Mutating a minibinder against a cupin protein

The target is a mannose-6-phosphate isomerase-like protein of the cupin superfamily, from Actinomycetota.

Target sequence: MSRTAAPLSLSALVELVQDLAADPSTWAPRLERHPDRRWWTRLAGDDTVDVWLITWPGGGSTDLHDHGSSSAAFTVVEGVLEEVRPEPSGGLEAADLREGQVQWVAPGVVHDVRNATSTPAASIHAYSPPLEQMTYYRRAPGGLEPAYTITGDEPEQAW

Starting binder sequence: NSFLESTLDQLRRYPDNPAVVEAVEEIVEAVLRKHRENGDEELSEDDREFIRSVLEILKRRQR

Predicted starting complex, target first:
């Protein structure tokens, strides 16, 4: 079905995830931790936006990917995540997001998110429009190159 | 302020991405709106540096 509602702006996605994170009753009862895999569940969604709660075992990661035409925002509600982005120079730069910190990702921007610690983490992610596809990338001598594209509305399908 | 620093970094990395530019402009407007609503006479050092840096980058990307 085609979507008729306008997507949310990046700043609206940032506010949305911050508001949800600030009220644990919206997410804490739903939280499941799994010791050897990431886990996710949809907290809310409509034709305009999807919102997901994601948990991360120590060492869990998404690999380098984009969100197609969707904008994304995410915030950490438990533990620490590391976001990795391509540098203009061709390398990768990593930065931590701690509880209460928020990040936004514009359409087409490539990143990887991972739990580089041994302690479980959890985060809330919003996508607008809801995800339709993600392209995954690998490193190559000339920078990043697309490896494969998956279709679907879930926040990561690396299997 | 880590949010403003991250926002500026994203603009530096993607100055020609329209969604990035739009998001940064919205954040600038939010900073200025909060300043006016709080009655502050001067912007903070961090806010002033952020706005100045954004304006420099956007000026360079014009064709």
């Amino acid at each position: 079905m085609s979507r008729t509602a306008a997507p949310l702006s990046l700043s609206a996605l940032v506010e949305l995830v911050q508001d949800l994170a600030a009220d644990p009753s919206t997410w804490a009862p739903r939280l499941e931790r799994h010791p050897d895999r990431r886990w996710w569940t949809r907290l809310a969604g409509d034709d305009t936006v999807d919102v997901w709660l994601i948990t991360w075992p120590g060492g869990g990661s998404t690999d380098l990917h984009d969100h197609g035409s969707s904008s994304a925002a995410f915030t950490v509600v438990e533990g620490v995540l590391e976001e990795v982005r391509p540098e203009p120079s061709g390398g990768l730069e990593a930065a931590d997001l701690r509880e209460g910190q928020v990040q936004w990702v514009a359409p087409g921007v490539v990143h990887d998110v991972r739990n580089a610690t041994s302690t479980p983490a959890a985060s809330i992610h919003a996508y607008s429009p809801p995800l339709e596809q993600m392209t995954y990338y690998r490193r190559a001598p000339g920078g990043l190159e697309p490896a494969y594209t998956i279709t679907g509305d879930e926040p990561e399908q690396a299997w | 302020n880590s949010f403003l620093e991250s926002t500026l970094d994203q603009l530096r990395r993607y100055p020609d991405n329209p969604a990035v530019v739009e998001a940064v402009e919205e954040i600038v407007e939010a900073v200025l709106r909060k300043h006016r609503e709080n009655g502050d006479e001067e912007l903070s050092e961090d806010d002033r540096e952020f706005i100045r840096s954004v304006l420099e980058i956007l000026k360079r990307r014009q064709r």

Every structure and binding outcome here is computed, and none has been measured.

1. Problem: In the binder's first helix, F3 rests against target V14, V102 and W104, and in its second, E26 touches target S9. What do F3Y and E26H do together? Solution: The variant is predicted to bind much worse, with no reliable placement on the target. The added hydroxyl may suit the hydrophobic patch poorly, but either mutation could be responsible.

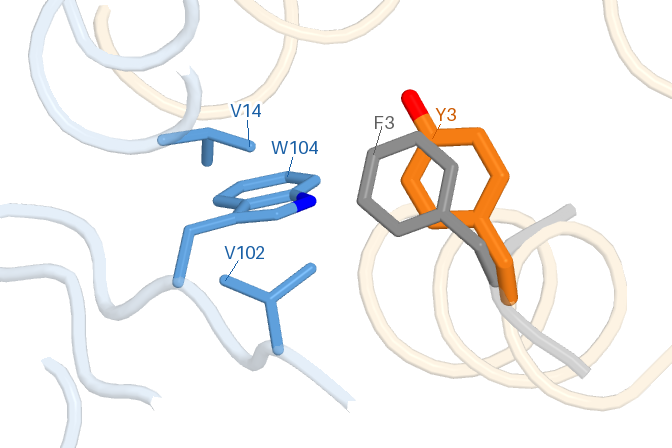
F3Y, overlaid on the parent's pose, near target V14, V102 and W104, with the old side chain gray, the new one orange and target residues blue. Each close-up shows one of several predicted models, with close polar atoms joined by dashes; a bond that most other predictions lack is treated as absent in the text.

2. Problem: Binder loop residue N17 only grazes target V109. How does N17L fare? Solution: It is strongly disfavored by the calculation, which finds no convincing binding mode. The loop may need a polar residue here, though the parent's faint contact does not explain so large a loss.

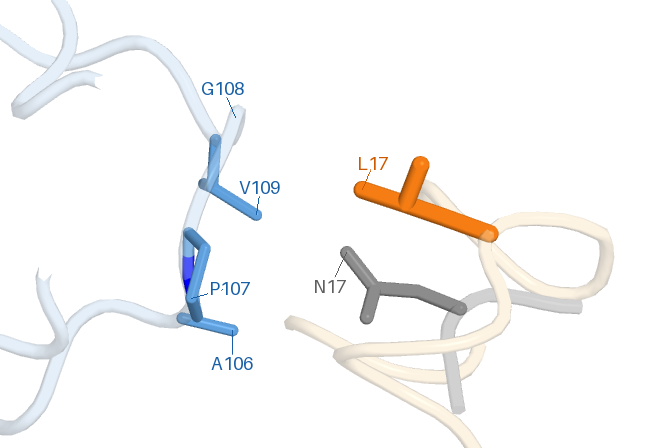
N17L beside target A106, P107, G108 and V109.

3. Problem: What happens when binder E26, which lies against target S9, is mutated alone, as E26W? Solution: Predicted binding is far weaker, and the complex has no dependable arrangement. A large indole probably fits poorly beside this small polar residue.

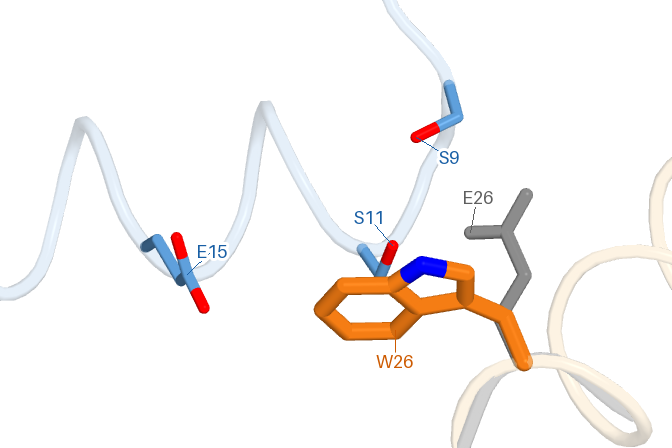
E26W, overlaid on the parent's pose, near target S9, S11 and E15.

4. Problem: Binder F3 covers target V14, V102 and W104, while V20 in the second helix lightly brushes target W104 and A106. What follows from F3G with V20T? Solution: The pair is predicted to bind much more weakly, and its position on the target is uncertain. Glycine removes a hydrophobic side chain and threonine adds polarity, but their effects cannot be separated.

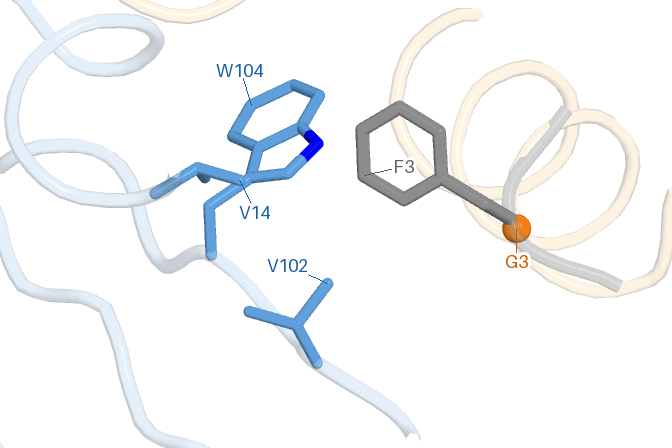
F3G, overlaid on the parent's pose, near target V14, V102 and W104.

5. Problem: E26D shortens the binder side chain next to target S9 while keeping its charge. Does that matter? Solution: The variant is predicted to bind better and becomes the parent sequence. D26 hydrogen bonds to the backbone of target L10 and S11 and to the S11 side chain. The shorter reach seems to position the carboxylate well at the start of a target helix, where backbone NH groups often lack partners.

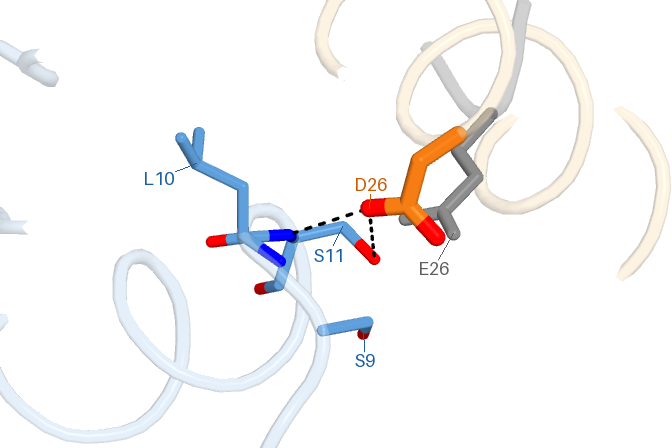
E26D with target S9, L10 and S11.

6. Problem: Q10, in the binder's first helix, hydrogen bonds to target R85, Q103 and the backbone of W104, and also leans on W104. What is the effect of Q10F? Solution: The calculation heavily disfavors it and gives no trustworthy pose. A phenyl ring cannot make glutamine's hydrogen bonds, which may account for the loss.

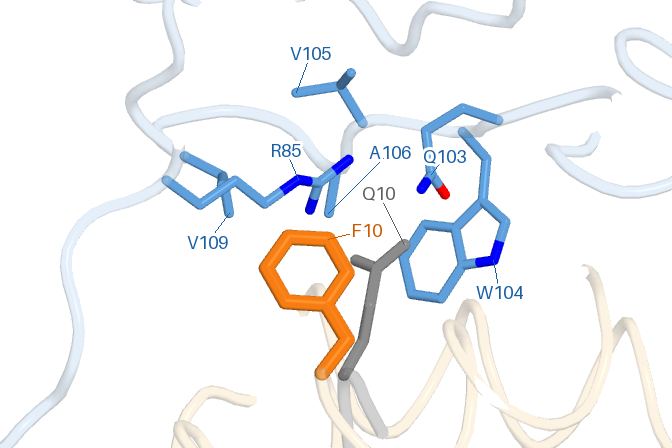
Q10F among target R85, Q103, W104 and V109.

7. Problem: In the binder's first helix, R13 touches target P88 and forms a salt bridge with target E93. In the second, A23 sits against target L10 and W104. How do R13W and A23V fare together? Solution: They are predicted to bind far worse. W13 lies across target R85, E87, P88 and E93, V23 keeps alanine's partners, and binder Y14 gains contact with target V109. However, the salt bridge and binder D26's hydrogen bonds disappear. Valine's bulk might push the second helix away, though neither mutation is isolated.

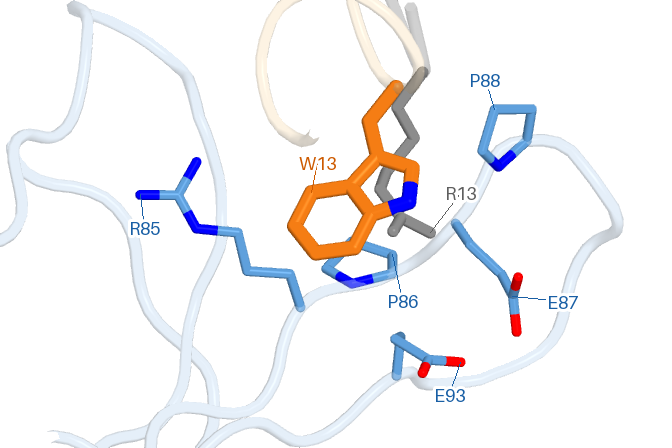
R13W near target R85, E87, P88 and E93.

8. Problem: Binder loop residue Y14 hydrogen bonds to the backbone of target P86. What does Y14H change? Solution: Predicted binding is about the same, and the parent sequence stays. H14 makes no lasting target contact, so the tyrosine's bond appears to contribute little.

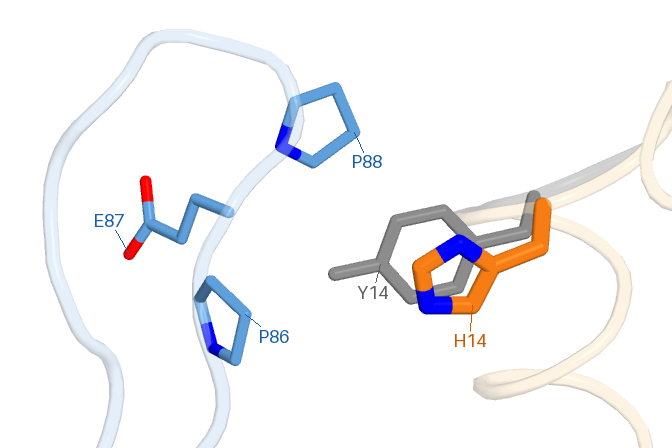
Y14H near target P86, E87 and P88.

9. Problem: I27, in the binder's second helix, contacts target W104. How does its isomer compare in I27L? Solution: The variant is predicted to bind more weakly. L27 touches target S11 as well as W104, and binder S2 gains a hydrogen bond to target Q101. These contacts do not explain the decline, although isoleucine's branching may fit better.

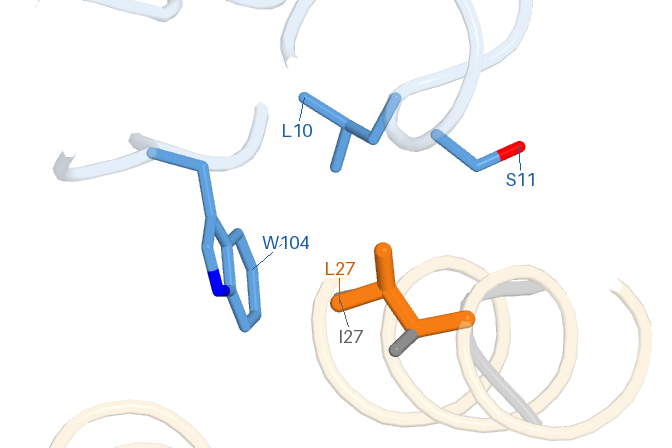
I27L with target L10, S11 and W104.

10. Problem: Binder Y14 bonds to the backbone of target P86, and binder A23 meets target L10 and W104. What comes of Y14A with A23V? Solution: This combination is strongly disfavored by the calculation. A14 has no persistent target contact, V23 keeps the same neighbors, and binder D26 loses its bond to the target L10 backbone. Both variants containing A23V disturb D26, and Y14H is tolerated, so suspicion falls on valine without proving it responsible.

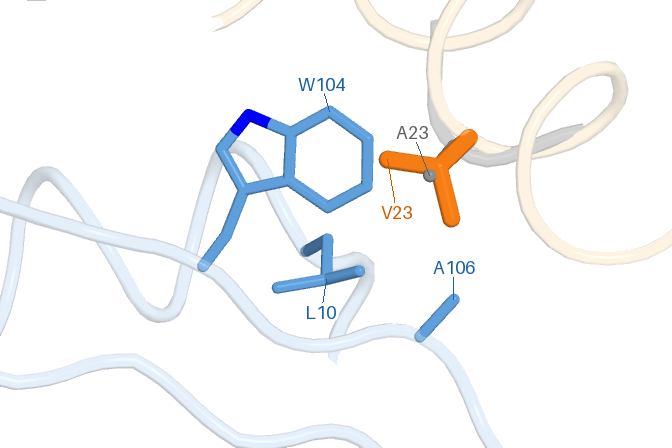
A23V beside target L10, W104 and A106.

11. Problem: Binder F3 sets an aromatic ring against target V14, V102 and W104. What does F3I do? Solution: The calculation shows no clear preference, so F3 stays. I3 reaches the same residues, suggesting that this patch needs hydrophobic bulk but not necessarily a ring.

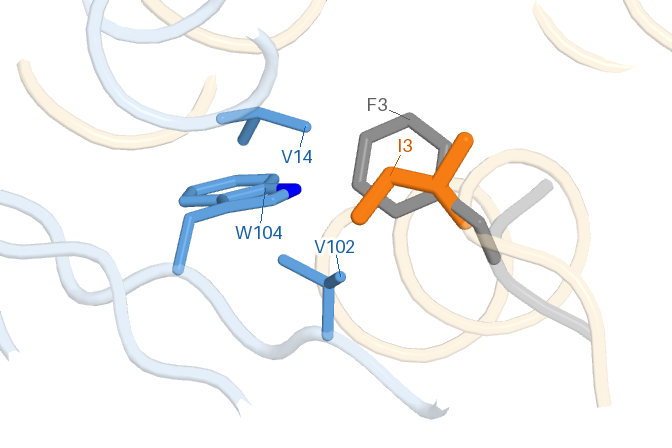
F3I against target V14, V102 and W104.

12. Problem: Binder R13 lies on target P88 and pairs with target E93. What follows from reversing its charge with R13E? Solution: Binding is predicted to be much weaker. E13 still touches P88, but the salt bridge is gone, and the new carboxylate probably repels E93.

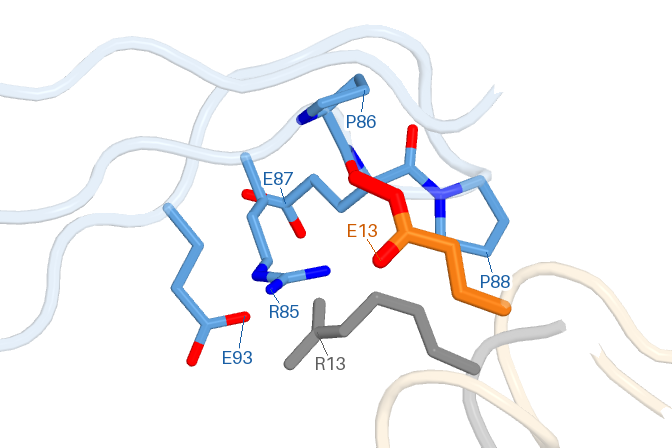
R13E near target E87, P88 and E93.

13. Problem: A19, in the binder's second helix, touches target P107. How does A19S compare? Solution: Predicted binding is essentially unchanged, and A19 is retained. S19 keeps the P107 contact, and its hydroxyl finds no target partner, so either small residue seems adequate.

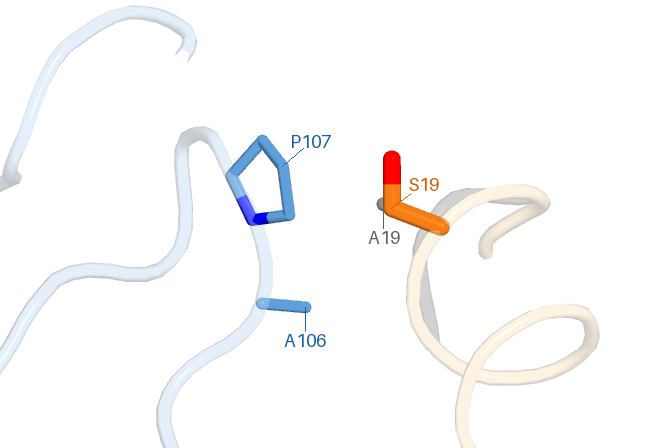
A19S beside target A106 and P107.

14. Problem: Binder N17 skims target V109, and binder A23 abuts target L10 and W104. What do N17H and A23G do together? Solution: The pair is favored by the calculation and becomes the parent sequence. H17 makes fuller contact with V109, G23 only brushes L10 and W104, and binder S2 hydrogen bonds to target Q101. Histidine may add packing while staying polar, and glycine may ease crowding, but neither can be credited alone.

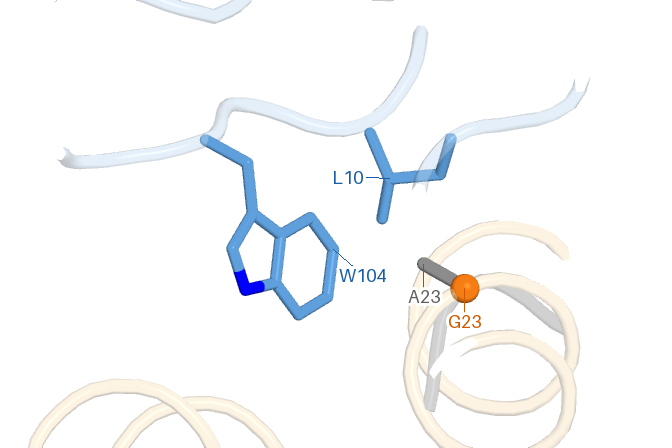
A23G beside target L10 and W104.

15. Problem: Binder Q10 contacts target R85 and W104 and hydrogen bonds to R85, Q103 and the W104 backbone. What about the flexible thioether of Q10M? Solution: It is predicted to bind worse. M10 touches target W104 and V109 but makes none of those bonds, a likely cause of the decline. Nearby contacts rearrange, and binder I27 loses touch with W104.

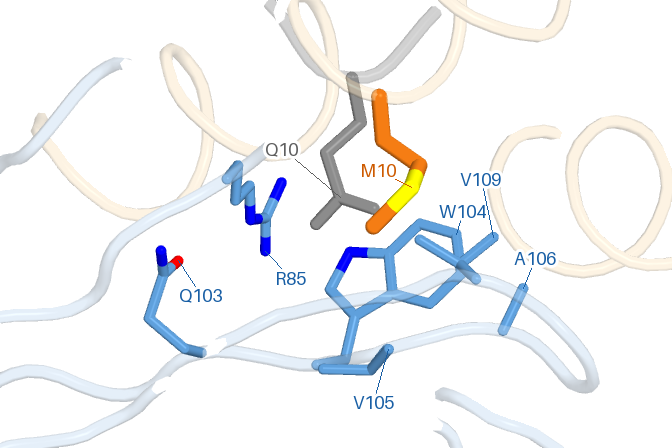
Q10M among target R85, Q103, W104 and V109.

16. Problem: R13N puts a neutral amide where binder R13 meets target P88 and E93. What is the result? Solution: The variant is predicted to bind about as well, and R13 stays. N13 keeps the P88 contact without the salt bridge. That bridge therefore looks dispensable, and R13E probably suffers from its negative charge.

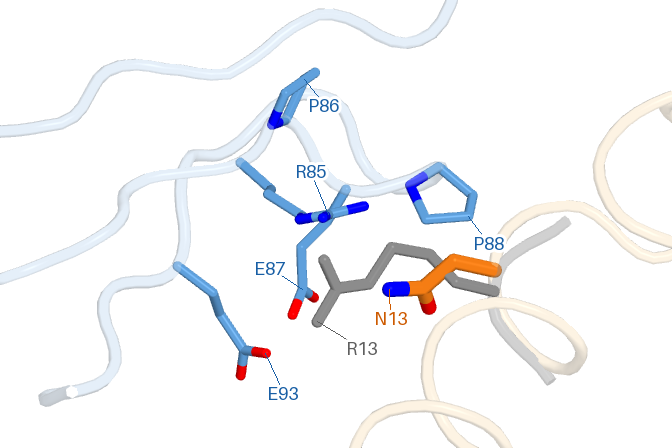
R13N near target P88 and E93.

17. Problem: Binder V20 lightly touches target W104, A106 and V109, and binder G23 is in marginal contact with target L10 and W104. How do V20Y and G23I fare? Solution: Predicted binding is far worse, with no credible docking arrangement. Either larger side chain could crowd this face of the helix, so light contact need not mean spare room.

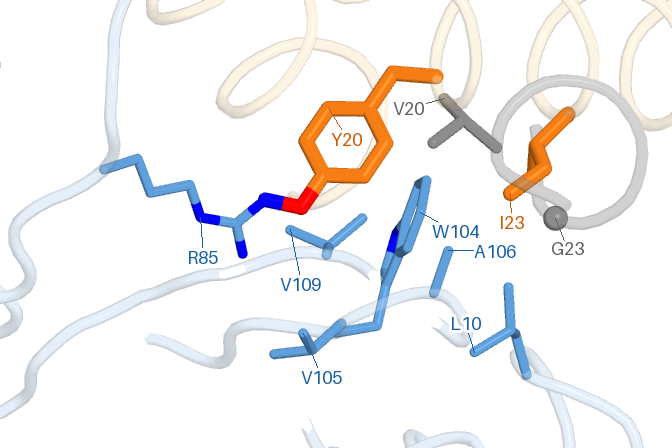
V20Y and G23I near target L10, W104, A106 and V109.

18. Problem: Binder R13 meets target P88 and E93, while binder I27 now rests on target L10 and W104. What do R13W and I27V do? Solution: The calculation disfavors the pair. W13 contacts target R85, P88 and E93, V27 only grazes W104, and binder H17 trades its V109 contact for a bond to the target P107 backbone. Reduced packing at position 27 is a plausible cause, but tryptophan may contribute.

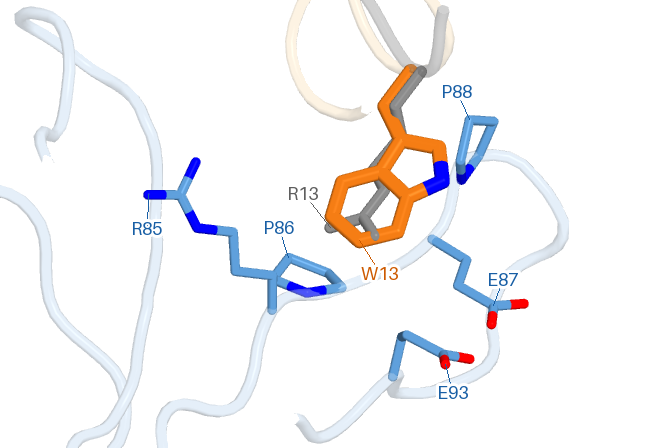
R13W near target R85, P88 and E93.

19. Problem: Binder Q10 hydrogen bonds to target R85, Q103 and the W104 backbone, and lies against R85 and W104. What does Q10W do? Solution: It is predicted to bind more tightly and becomes the parent sequence. W10 spreads over target R85, W104, V105 and V109 while keeping a bond to the W104 backbone. Target R85 also gains hydrogen bonds from binder S6 and a salt bridge with binder D9. Unlike phenylalanine and methionine, tryptophan combines a broad surface with an NH donor, which may explain the difference.

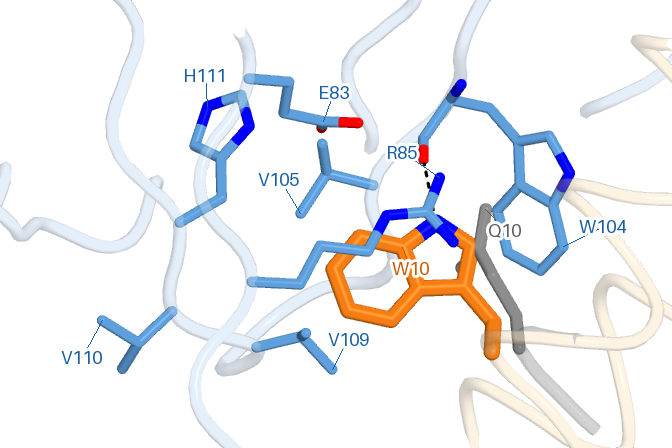
Q10W among target R85, W104, V105 and V109.

The best design carries Q10W, N17H, A23G and E26D, and is predicted to bind far better than the starting binder.

Final binder sequence: NSFLESTLDWLRRYPDHPAVVEGVEDIVEAVLRKHRENGDEELSEDDREFIRSVLEILKRRQR

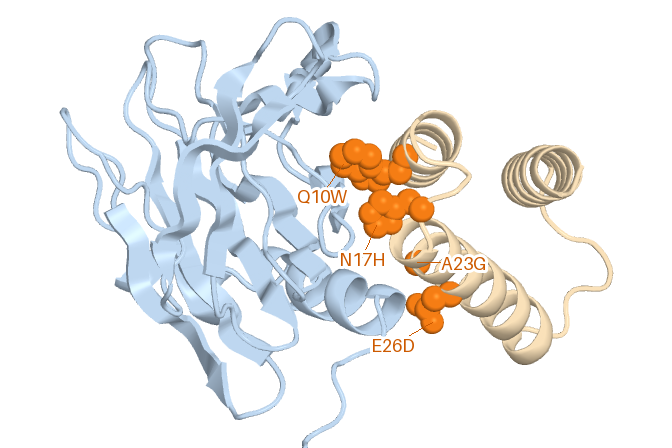
The final complex, with the target pale blue, the binder pale orange and side chains that differ from the start as orange spheres.

The predictions favor a binder that surrounds target W104, here with F3, T7, W10 and V24, while S6 and D9 engage target R85. Binder position 3 suits a hydrophobic residue, phenylalanine or isoleucine. Position 10 does best with tryptophan, which both packs and hydrogen bonds. Position 26 favors aspartate at the start of the target helix, and position 27 prefers isoleucine beside target L10. Histidine at 17 and glycine at 23 are favored as a pair, while positions 14 and 19 tolerate histidine and serine, respectively.

The calculations argue against a negative charge at binder position 13 near target E93, leucine at 17, tryptophan at 26, and side chains at 10 that cannot donate a hydrogen bond. Larger residues at 23 also look unfavorable, although they appear only alongside other mutations.